# Editing an antibody Fv against glutathione transferase from Acrobeloides nanus

The target, glutathione transferase from Acrobeloides nanus: MVLAGCSEEDKETCFKEKFMPAVEKTFPVLIRYLRESESGFFFKSGVSWVDFFIANKVLSLNGFHPELFEKYNELKEHCDRVHSLPQLKNYLEKREKTPF

The starting Fv, with its heavy chain (HC) and light chain (LC) each numbered sequentially: VH: EVQLQESGPSLVKPSQTLSLTCSVTGDSINAFRESWIRKFPGNKLEYMGYIDYDGDTYYHPSLKSRISITRDTSKNQYYLQLNSVTTEDTATYYCARMQQFYWGQGTSVTVSS VL: DIVLTQSPATLSVTPGDSVSLSCRASQSVEEYLHWYQQKSHESPRLLIKYADIRRSGIPSRFSGSGSGTDFTLSINSVETEDFGMYFCQQNKNLPLTFGGGTKLEIK

Co-folded model of the target and the binder:
């Protein structure tokens, strides 16, 4: 018997019962870090690799569940900010040129 | 250090267009939302609108028929146009990046014959 | 539009006094309430963001509290440089709106 509480057959229940509580615990903490850094990025010094990591996760989640970002709009704004950076554009162009 | 600086005329005649420039130094305007705010005589502050990093705009409903906010990312500048001004548009105008709570020093504009 | 009502309109105090300034929103703004100081001929200076987060470089005698509709800025032991205008501002909804201000003046 599976004790996980989330099966492959009930993706909506797993979303509501497992994923959403994790979001509700984690996203406010991320937002507080953004508010405290004052740079628009997670470090006071400006953009770093952490911003790219978090922004990519938010981009993917916004593709599946855009309704979340009415409540967590500051993370969507951060995501859009990171993806608008010239540094990311250069990285994405270089990645496309590599066959791997 | 990010700095915002307003420039433009201090005197405008009624019915003319008020045009102001905000020059931003220290980083790029293409990553943030950039705003215009004004303070009337008597200390009332009014949010006028913004231009977003992708060029989308928001305008205060009371100003929507006569306001335009534009930008030139190559100059790192954004602009306010307010058409058909009256003496009630006399105010100190601020450019501001509200996402970081950065304000320019403000520029005083008088609308008078 | 969300209306922010500040009270009192004027506070007259002696340096060393502790004071509280009130800002009440016409509907919930959650924690999206910010406090500014503005002295004559200067730009607004952010003191407190998101109800209770002090901006870097702001003296610890300034603190904020509240959530929803009722907010307080506290100044513990007012100093002579603290006299001036204080505004609250919300960014929960567009348009962004400002309170009418509280003037802090020497008694």
């Amino acid at each position: 018997m599976v004790l996980a509480g989330c099966s492959e057959e009930d993706k909506e229940t797993c979303f509501k019962e497992k994923f959403m509580p994790a979001v509700e615990k984690t996203f406010p903490v991320l937002i507080r870090y953004l508010r405290e850094s004052e740079s628009g990025f997670f470090f006071k010094s400006g953009v770093s690799w952490v911003d790219f990591f978090i922004a990519n996760k938010v981009l993917s989640l916004n593709g599946f569940h855009p309704e979340l970002f009415e409540k967590y709009n500051e993370l969507k704004e951060h995501c859009d900010r990171v993806h608008s950076l010239p540094q990311l554009k250069n990285y994405l162009e270089k990645r496309e040129k590599t066959p791997f | 250090e990010v700095q915002l600086q307003e420039s433009g005329p201090s005197l405008v005649k009624p019915s003319q267009t008020l045009s102001l420039t905000c020059s931003v130094t220290g980083d790029s305007i293409n990553a943030f939302r950039e705003s215009w705010i004004r303070k009337f005589p008597g200390n009332k502050l009014e949010y006028m609108g913004y231009i977003d990093y992708d060029g989308d705009t928001y305008y205060h409903p009371s100003l929507k028929s006569r306001i335009s906010i534009t930008r030139d990312t190559s100059k790192n500048q954004y602009y306010l146009q307010l058409n058909s001004v009256t003496t009630e548009d006399t105010a100190t105008y601020y450019c501001a990046r509200m996402q970081q709570f950065y304000w320019g020093q403000g520029t005083s504009v008088t609308v008078s014959s | 539009d969300i209306v922010l009502t500040q009270s009192p309109a004027t506070l007259s105090v002696t340096p060393g006094d502790s004071v509280s300034l009130s800002c009440r929103a016409s509907q919930s703004v959650e924690e999206y309430l910010h406090w500014y100081q503005q002295k004559s001929h200067e730009s607004p200076r952010l003191l407190i963001k998101y109800a209770d987060i002090r901006r870097s470089g702001i003296p610890s005698r300034f603190s904020g509290s509240g959530s929803g509709t009722d907010f307080t800025l506290s100044i513990n032991s007012v100093e002579t440089e603290d006299f001036g205008m204080y505004f609250c501002q919300q960014n929960k909804n567009l348009p962004l709106t400002f309170g009418g201000g509280t003037k802090l003046e020497i008694k």

All structures here are computed rather than measured, as is every verdict on whether an edit strengthens, weakens or preserves binding.

## HC A to E at position 31 and Y to H at position 53

The variant with HC A to E at 31 and Y to H at 53 is predicted to bind far worse than the starting design, our first parent. In the parent, the HC A31 backbone hydrogen-bonds to target R81, while HC Y53 rests against target D80 and hydrogen-bonds to it. The variant cannot be placed reliably on the target, and either edit could be responsible.

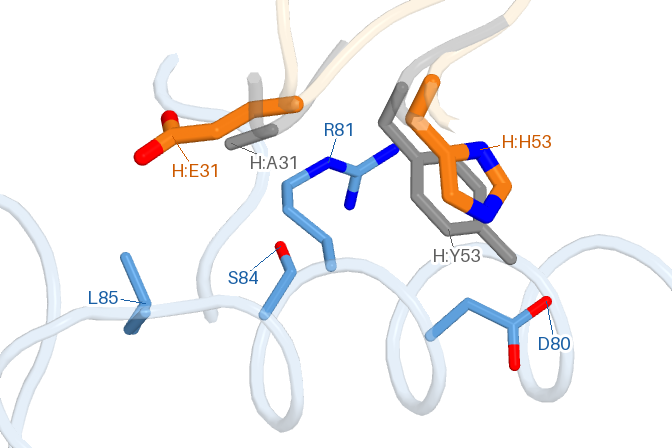
HC A31E and Y53H near target D80, R81, S84 and L85, with old side chains in gray, new ones in orange and target residues in blue. Throughout, dashed lines are the polar contacts of just the one model drawn; only those that persist from model to model count as bonds in the text.

## HC F to L at position 32 and LC Y to H at position 32

If you change HC F to L at 32 and LC Y to H at 32, predicted binding drops sharply. HC F32 lies against target R81, and LC Y32 hydrogen-bonds to target R35 and E74. Both replacements are smaller and may fall short of these partners, but no dependable complex emerges to show which matters.

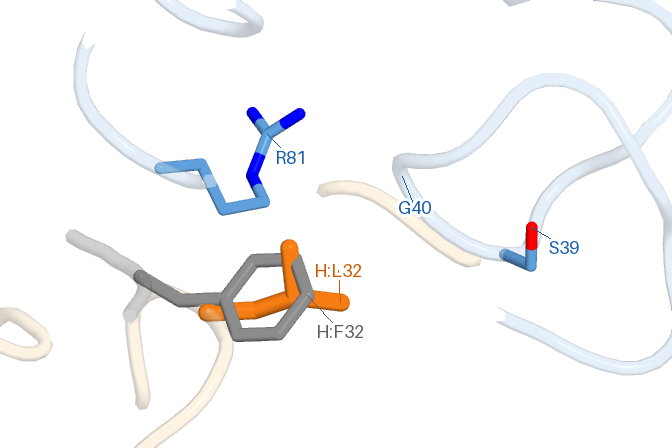
HC F32L beside target S39, G40 and R81.

## LC E to F at position 31

With LC E to F at 31 in place, modelled binding is far weaker than the parent's. The glutamate sits against target R35 and forms a salt bridge with it. Phenylalanine adds bulk and removes the negative charge, which plausibly explains why the variant finds no convincing binding position.

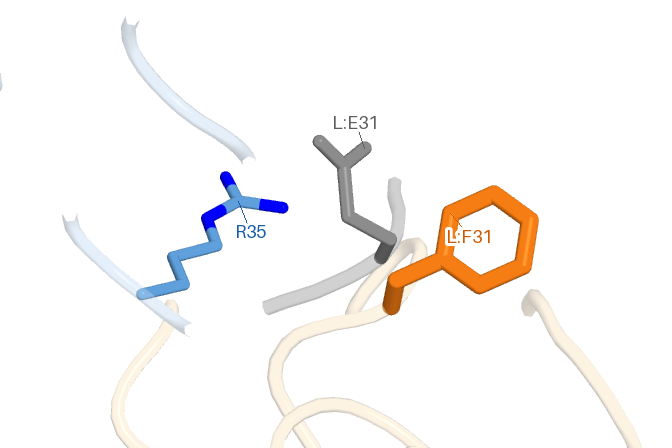
LC E31F next to target R35.

## HC Q to K at position 99 and LC K to N at position 49

The computed outcome of HC Q to K at 99 plus LC K to N at 49 is a large loss. HC Q99 only grazes target E77 and R81. LC K49, a framework residue, does much more: it hydrogen-bonds to the target's R35 backbone and lies along target E38, forming a salt bridge. Short, neutral asparagine is unlikely to do the same, though the edits are not separated and the variant's placement is uncertain.

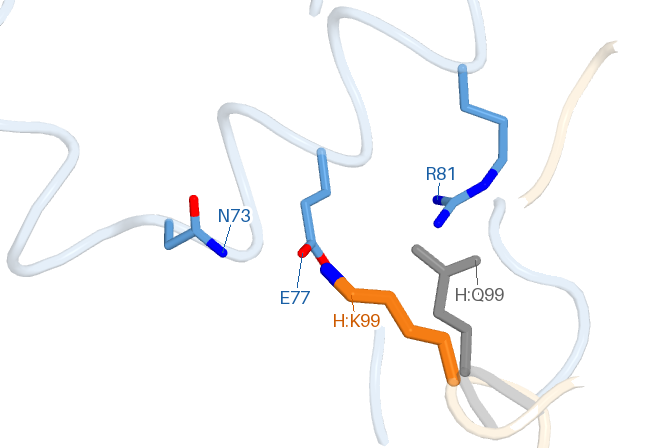
HC Q99K near target N73, E77 and R81, with the variant laid onto the parent's pose.

## LC Y to S at position 50

The LC Y to S variant at 50 is expected to bind much worse. The tyrosine ring in CDR-L2 fits against target R35 and E74, and the variant has no trustworthy pose. Serine keeps a hydroxyl but has neither the ring's surface nor its reach, so it probably leaves a gap.

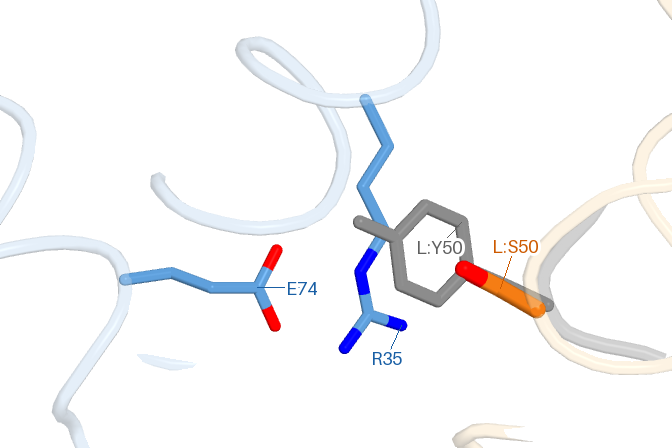
LC Y50S with target R35 and E74.

## LC I to L at position 53

Change LC I to L at 53, and predicted binding goes up. Both side chains nestle against target R35 and E36, so the contacts alone don't explain the gain. Leucine branches farther from the backbone and may fit the nonpolar stems of those residues more comfortably. This design becomes the parent.

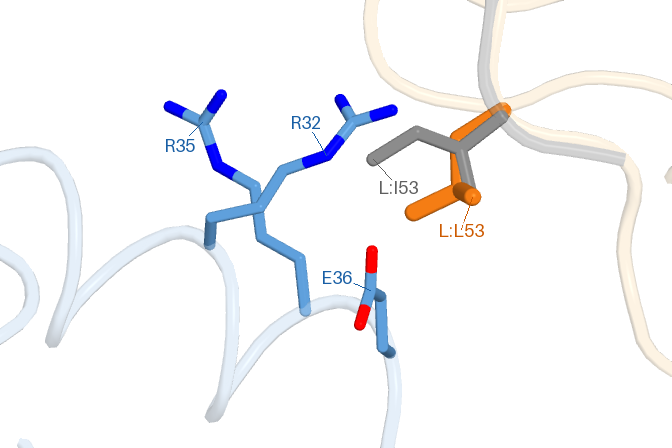
LC I53L alongside target R32, R35 and E36.

## LC R to N at position 55

With LC R to N at 55, computed binding is weaker than the parent's. Both residues only brush target E38, and HC F32 even gains a contact with target G40. The loss may come from removing a positive charge near the acidic E38, an attraction that needs no close contact. The parent keeps R55.

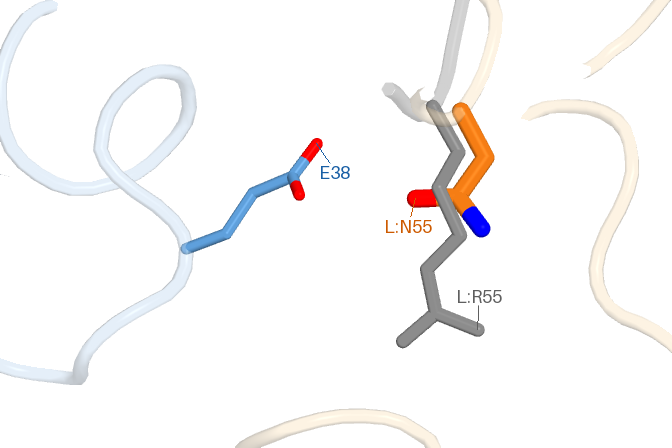
LC R55N near target E38.

## HC Y to L at position 53

For engagement of the target, HC Y to L at 53 is a predicted improvement. Leucine gives up the tyrosine's hydrogen bond to target D80 but stays snug against that residue, and the HC N30 backbone gains a hydrogen bond to target S84. A more compact side chain may let the neighboring loop settle closer to the target helix. The edit carries forward into the new parent.

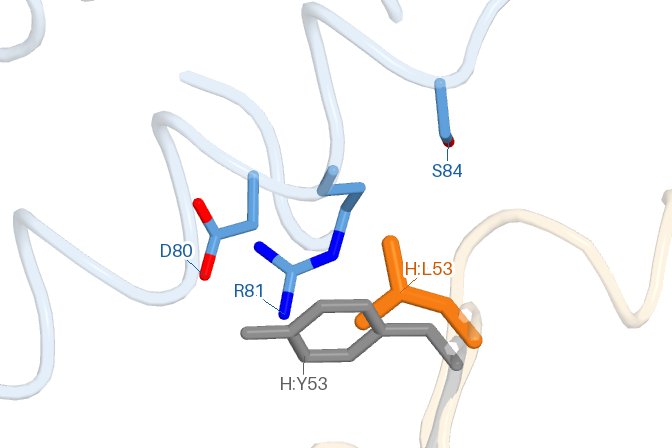
HC Y53L facing target D80, R81 and S84.

## HC Y to F at position 102 and LC E to P at position 31

The variant combining HC Y to F at 102 with LC E to P at 31 is modelled to bind worse. HC position 102 loses a marginal contact with target E38. At LC position 31, proline forfeits the salt bridge and hardly reaches target R35. That is the likelier cause, given the earlier phenylalanine result, but this pair does not isolate it.

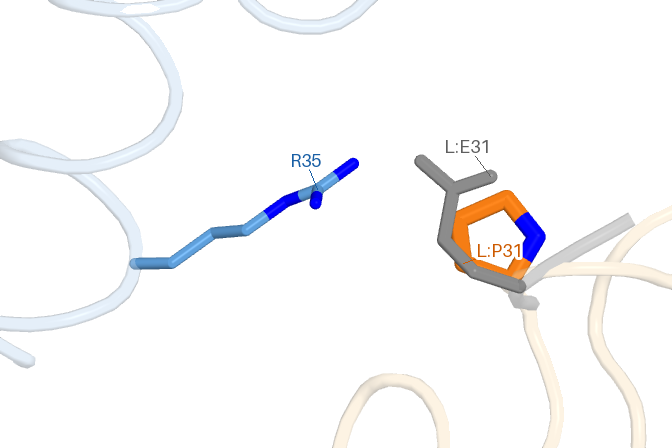
LC E31P next to target R35.

## HC N to T at position 30 and A to L at position 31

If you make HC N to T at 30 and A to L at 31, expected binding rises. T30 loses the backbone hydrogen bond to target S84 and now just skims it. L31 keeps its backbone hydrogen bond to target R81 and adds side-chain contact with target R81, S84 and L85. Covering surface that alanine cannot reach is a plausible source of the gain, although neither edit is tested alone. Both pass into the new parent.

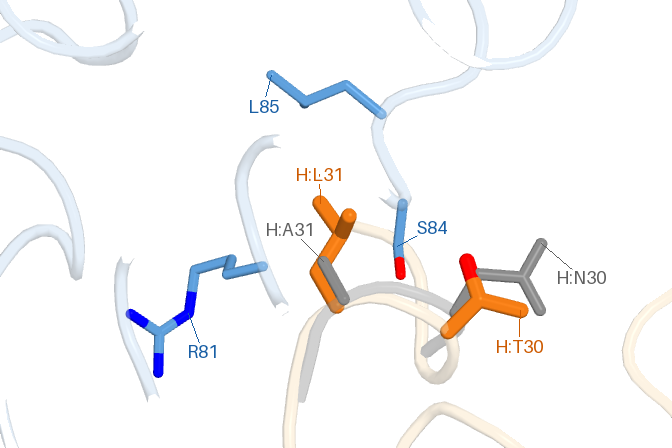
HC A31L and N30T by target R81, S84 and L85.

## LC Y to I at position 50

With LC Y to I at 50, predicted binding falls below the parent's. In this parent, the tyrosine contacts target R35 and E74 and also hydrogen-bonds to E74. Isoleucine instead meets target R32, R35 and E36, and the whole pose shifts.

HC F32 gains contact with target S39, and HC R33 adds interactions with target N73 and E77. However, HC L31 leaves target S84 and L85, and HC Q100 loses its hydrogen bond to the target's S39 backbone. The tyrosine seems to help hold both chains in register.

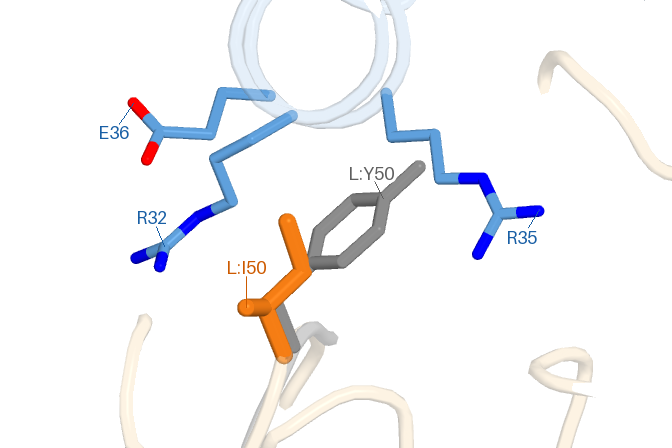
LC Y50I with target R32, R35 and E36, the parent laid onto the new pose.

## HC L to D at position 53

The modelled result of HC L to D at 53 is a loss of binding. Leucine rests against target D80, whereas aspartate makes only glancing contact with target D80 and S84, probably because like charges repel. Elsewhere, LC R55 gains a salt bridge to target E38, but LC S56 loses its hydrogen bonds to E38 and LC Y50 no longer leans on target E74.

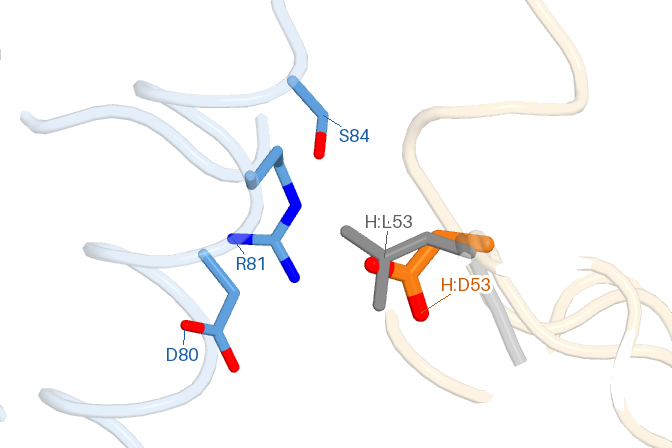
HC L53D facing target D80, R81 and S84.

## LC K to L at position 49 and R to S at position 55

The variant with LC K to L at 49 and R to S at 55 is predicted to bind far worse. Leucine cannot supply K49's salt bridge to target E38 or a side-chain hydrogen bond to the target's R35 backbone, and serine removes the other positive charge near E38. No reliable complex results. Losing both charges probably leaves that glutamate poorly matched, though each edit's share is unknown.

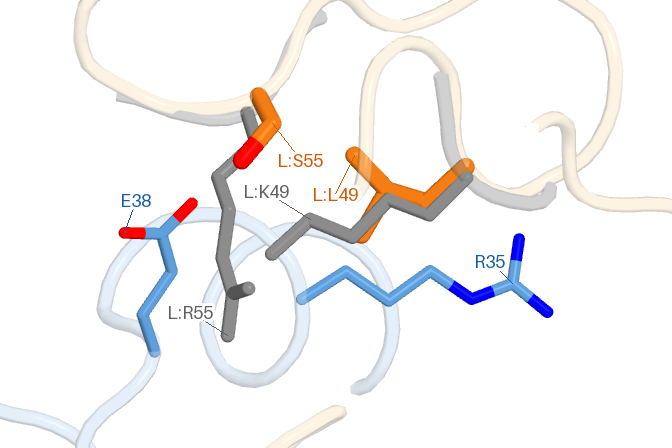
LC K49L and R55S near target R35 and E38, with the variant laid onto the parent's pose.

## HC L to G at position 53 and LC K to Y at position 49

Make HC L to G at 53 together with LC K to Y at 49, and computed binding falls steeply. Glycine loses the contact with target D80. LC Y49 still hydrogen-bonds to the target's R35 backbone and touches R35 and E38, but it replaces the E38 salt bridge with a hydrogen bond. HC Q100 also loses its hydrogen bond to the target's E38 backbone. The missing leucine, the missing charge or both could be at fault.

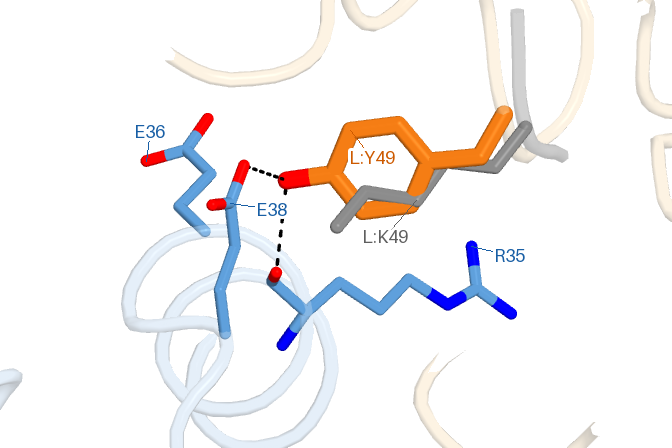
LC K49Y among target R35, E36 and E38.

## LC Y to K at position 32

With LC Y to K at 32, expected binding is about the same as the parent's. The tyrosine's hydrogen bond to target E74 disappears, lysine only brushes target R35, N73 and E74, and LC Y50 stops pressing against E74. A positive charge near that glutamate may offset these losses. The parent keeps its tyrosine.

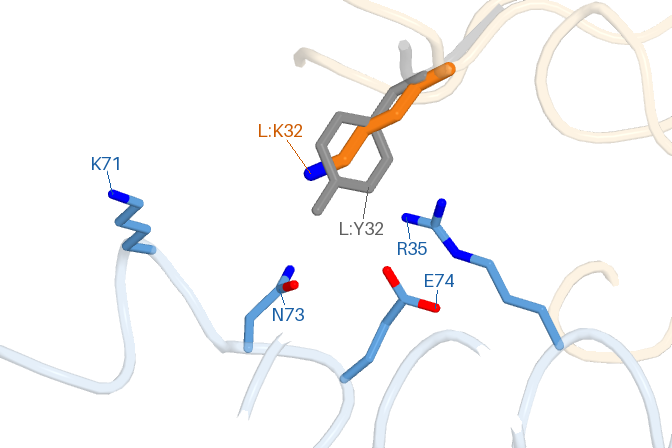
LC Y32K near target R35, K71, N73 and E74.

## LC R to L at position 54

The predicted effect of LC R to L at 54 is essentially no change. The arginine has no lasting contact with the target, and leucine only grazes target E38. This position appears to lie at the margin of the interface, and the edit is not kept.

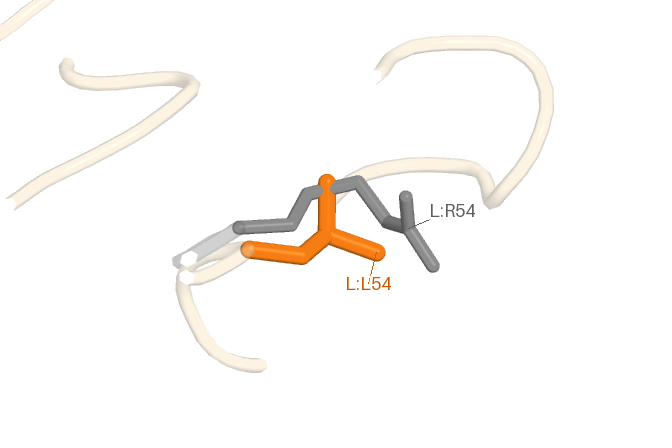
LC R54L, with no target residue close enough to be drawn.

## LC Y to R at position 50

The LC Y to R variant at 50 is computed to bind much worse, with no credible placement on the target. The tyrosine spans target R35 and E74. Arginine could in principle pair with E74, but it sacrifices the ring and would put a positive charge beside R35, which may be too high a price.

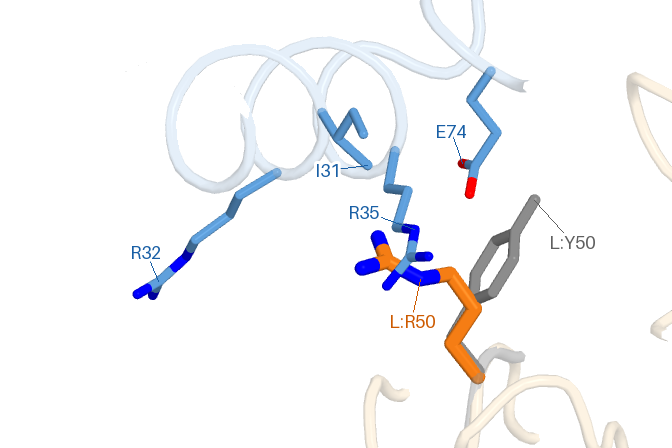
LC Y50R near target I31, R32, R35 and E74, with the variant laid onto the parent's pose.

## The best design and what the target wants

The best design carries LC I to L at 53, plus HC N to T at 30, A to L at 31 and Y to L at 53. It is predicted to bind far better than the starting Fv, with a confidently modelled interface.

Its sequence: VH: EVQLQESGPSLVKPSQTLSLTCSVTGDSITLFRESWIRKFPGNKLEYMGYIDLDGDTYYHPSLKSRISITRDTSKNQYYLQLNSVTTEDTATYYCARMQQFYWGQGTSVTVSS VL: DIVLTQSPATLSVTPGDSVSLSCRASQSVEEYLHWYQQKSHESPRLLIKYADLRRSGIPSRFSGSGSGTDFTLSINSVETEDFGMYFCQQNKNLPLTFGGGTKLEIK

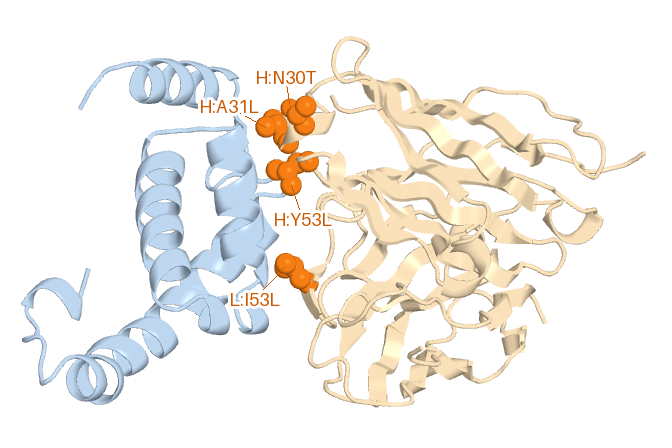
The whole final complex, with the target in pale blue, the binder in pale orange and side chains that differ from the start as orange spheres.

The predictions favor matched charges around target R35 and E38: glutamate at LC 31, lysine at LC 49 and arginine at LC 55, though K49 is only ever changed alongside another edit. At LC 50 they favor tyrosine, spanning target R35 and E74, over serine, isoleucine or arginine.

They also favor leucine at LC 53 against target R35 and E36, at HC 53 against target D80, and, together with HC T30, at HC 31 against target R81, S84 and L85. Even this highly charged surface seems to offer room for well-fitted nonpolar side chains.

The modelled interface further rests on HC F32 against target G40 and R81, HC R33 and Q99 with target E77, HC Q100 with the target's E38 and S39 backbone, and LC S56 with target E38. None of these is tested alone. LC 32 tolerates lysine, and LC 54 tolerates leucine.

The predictions argue against placing an acid beside target D80, stripping the complementary charges from around target R35 and E38, and giving up the tyrosine at LC 50.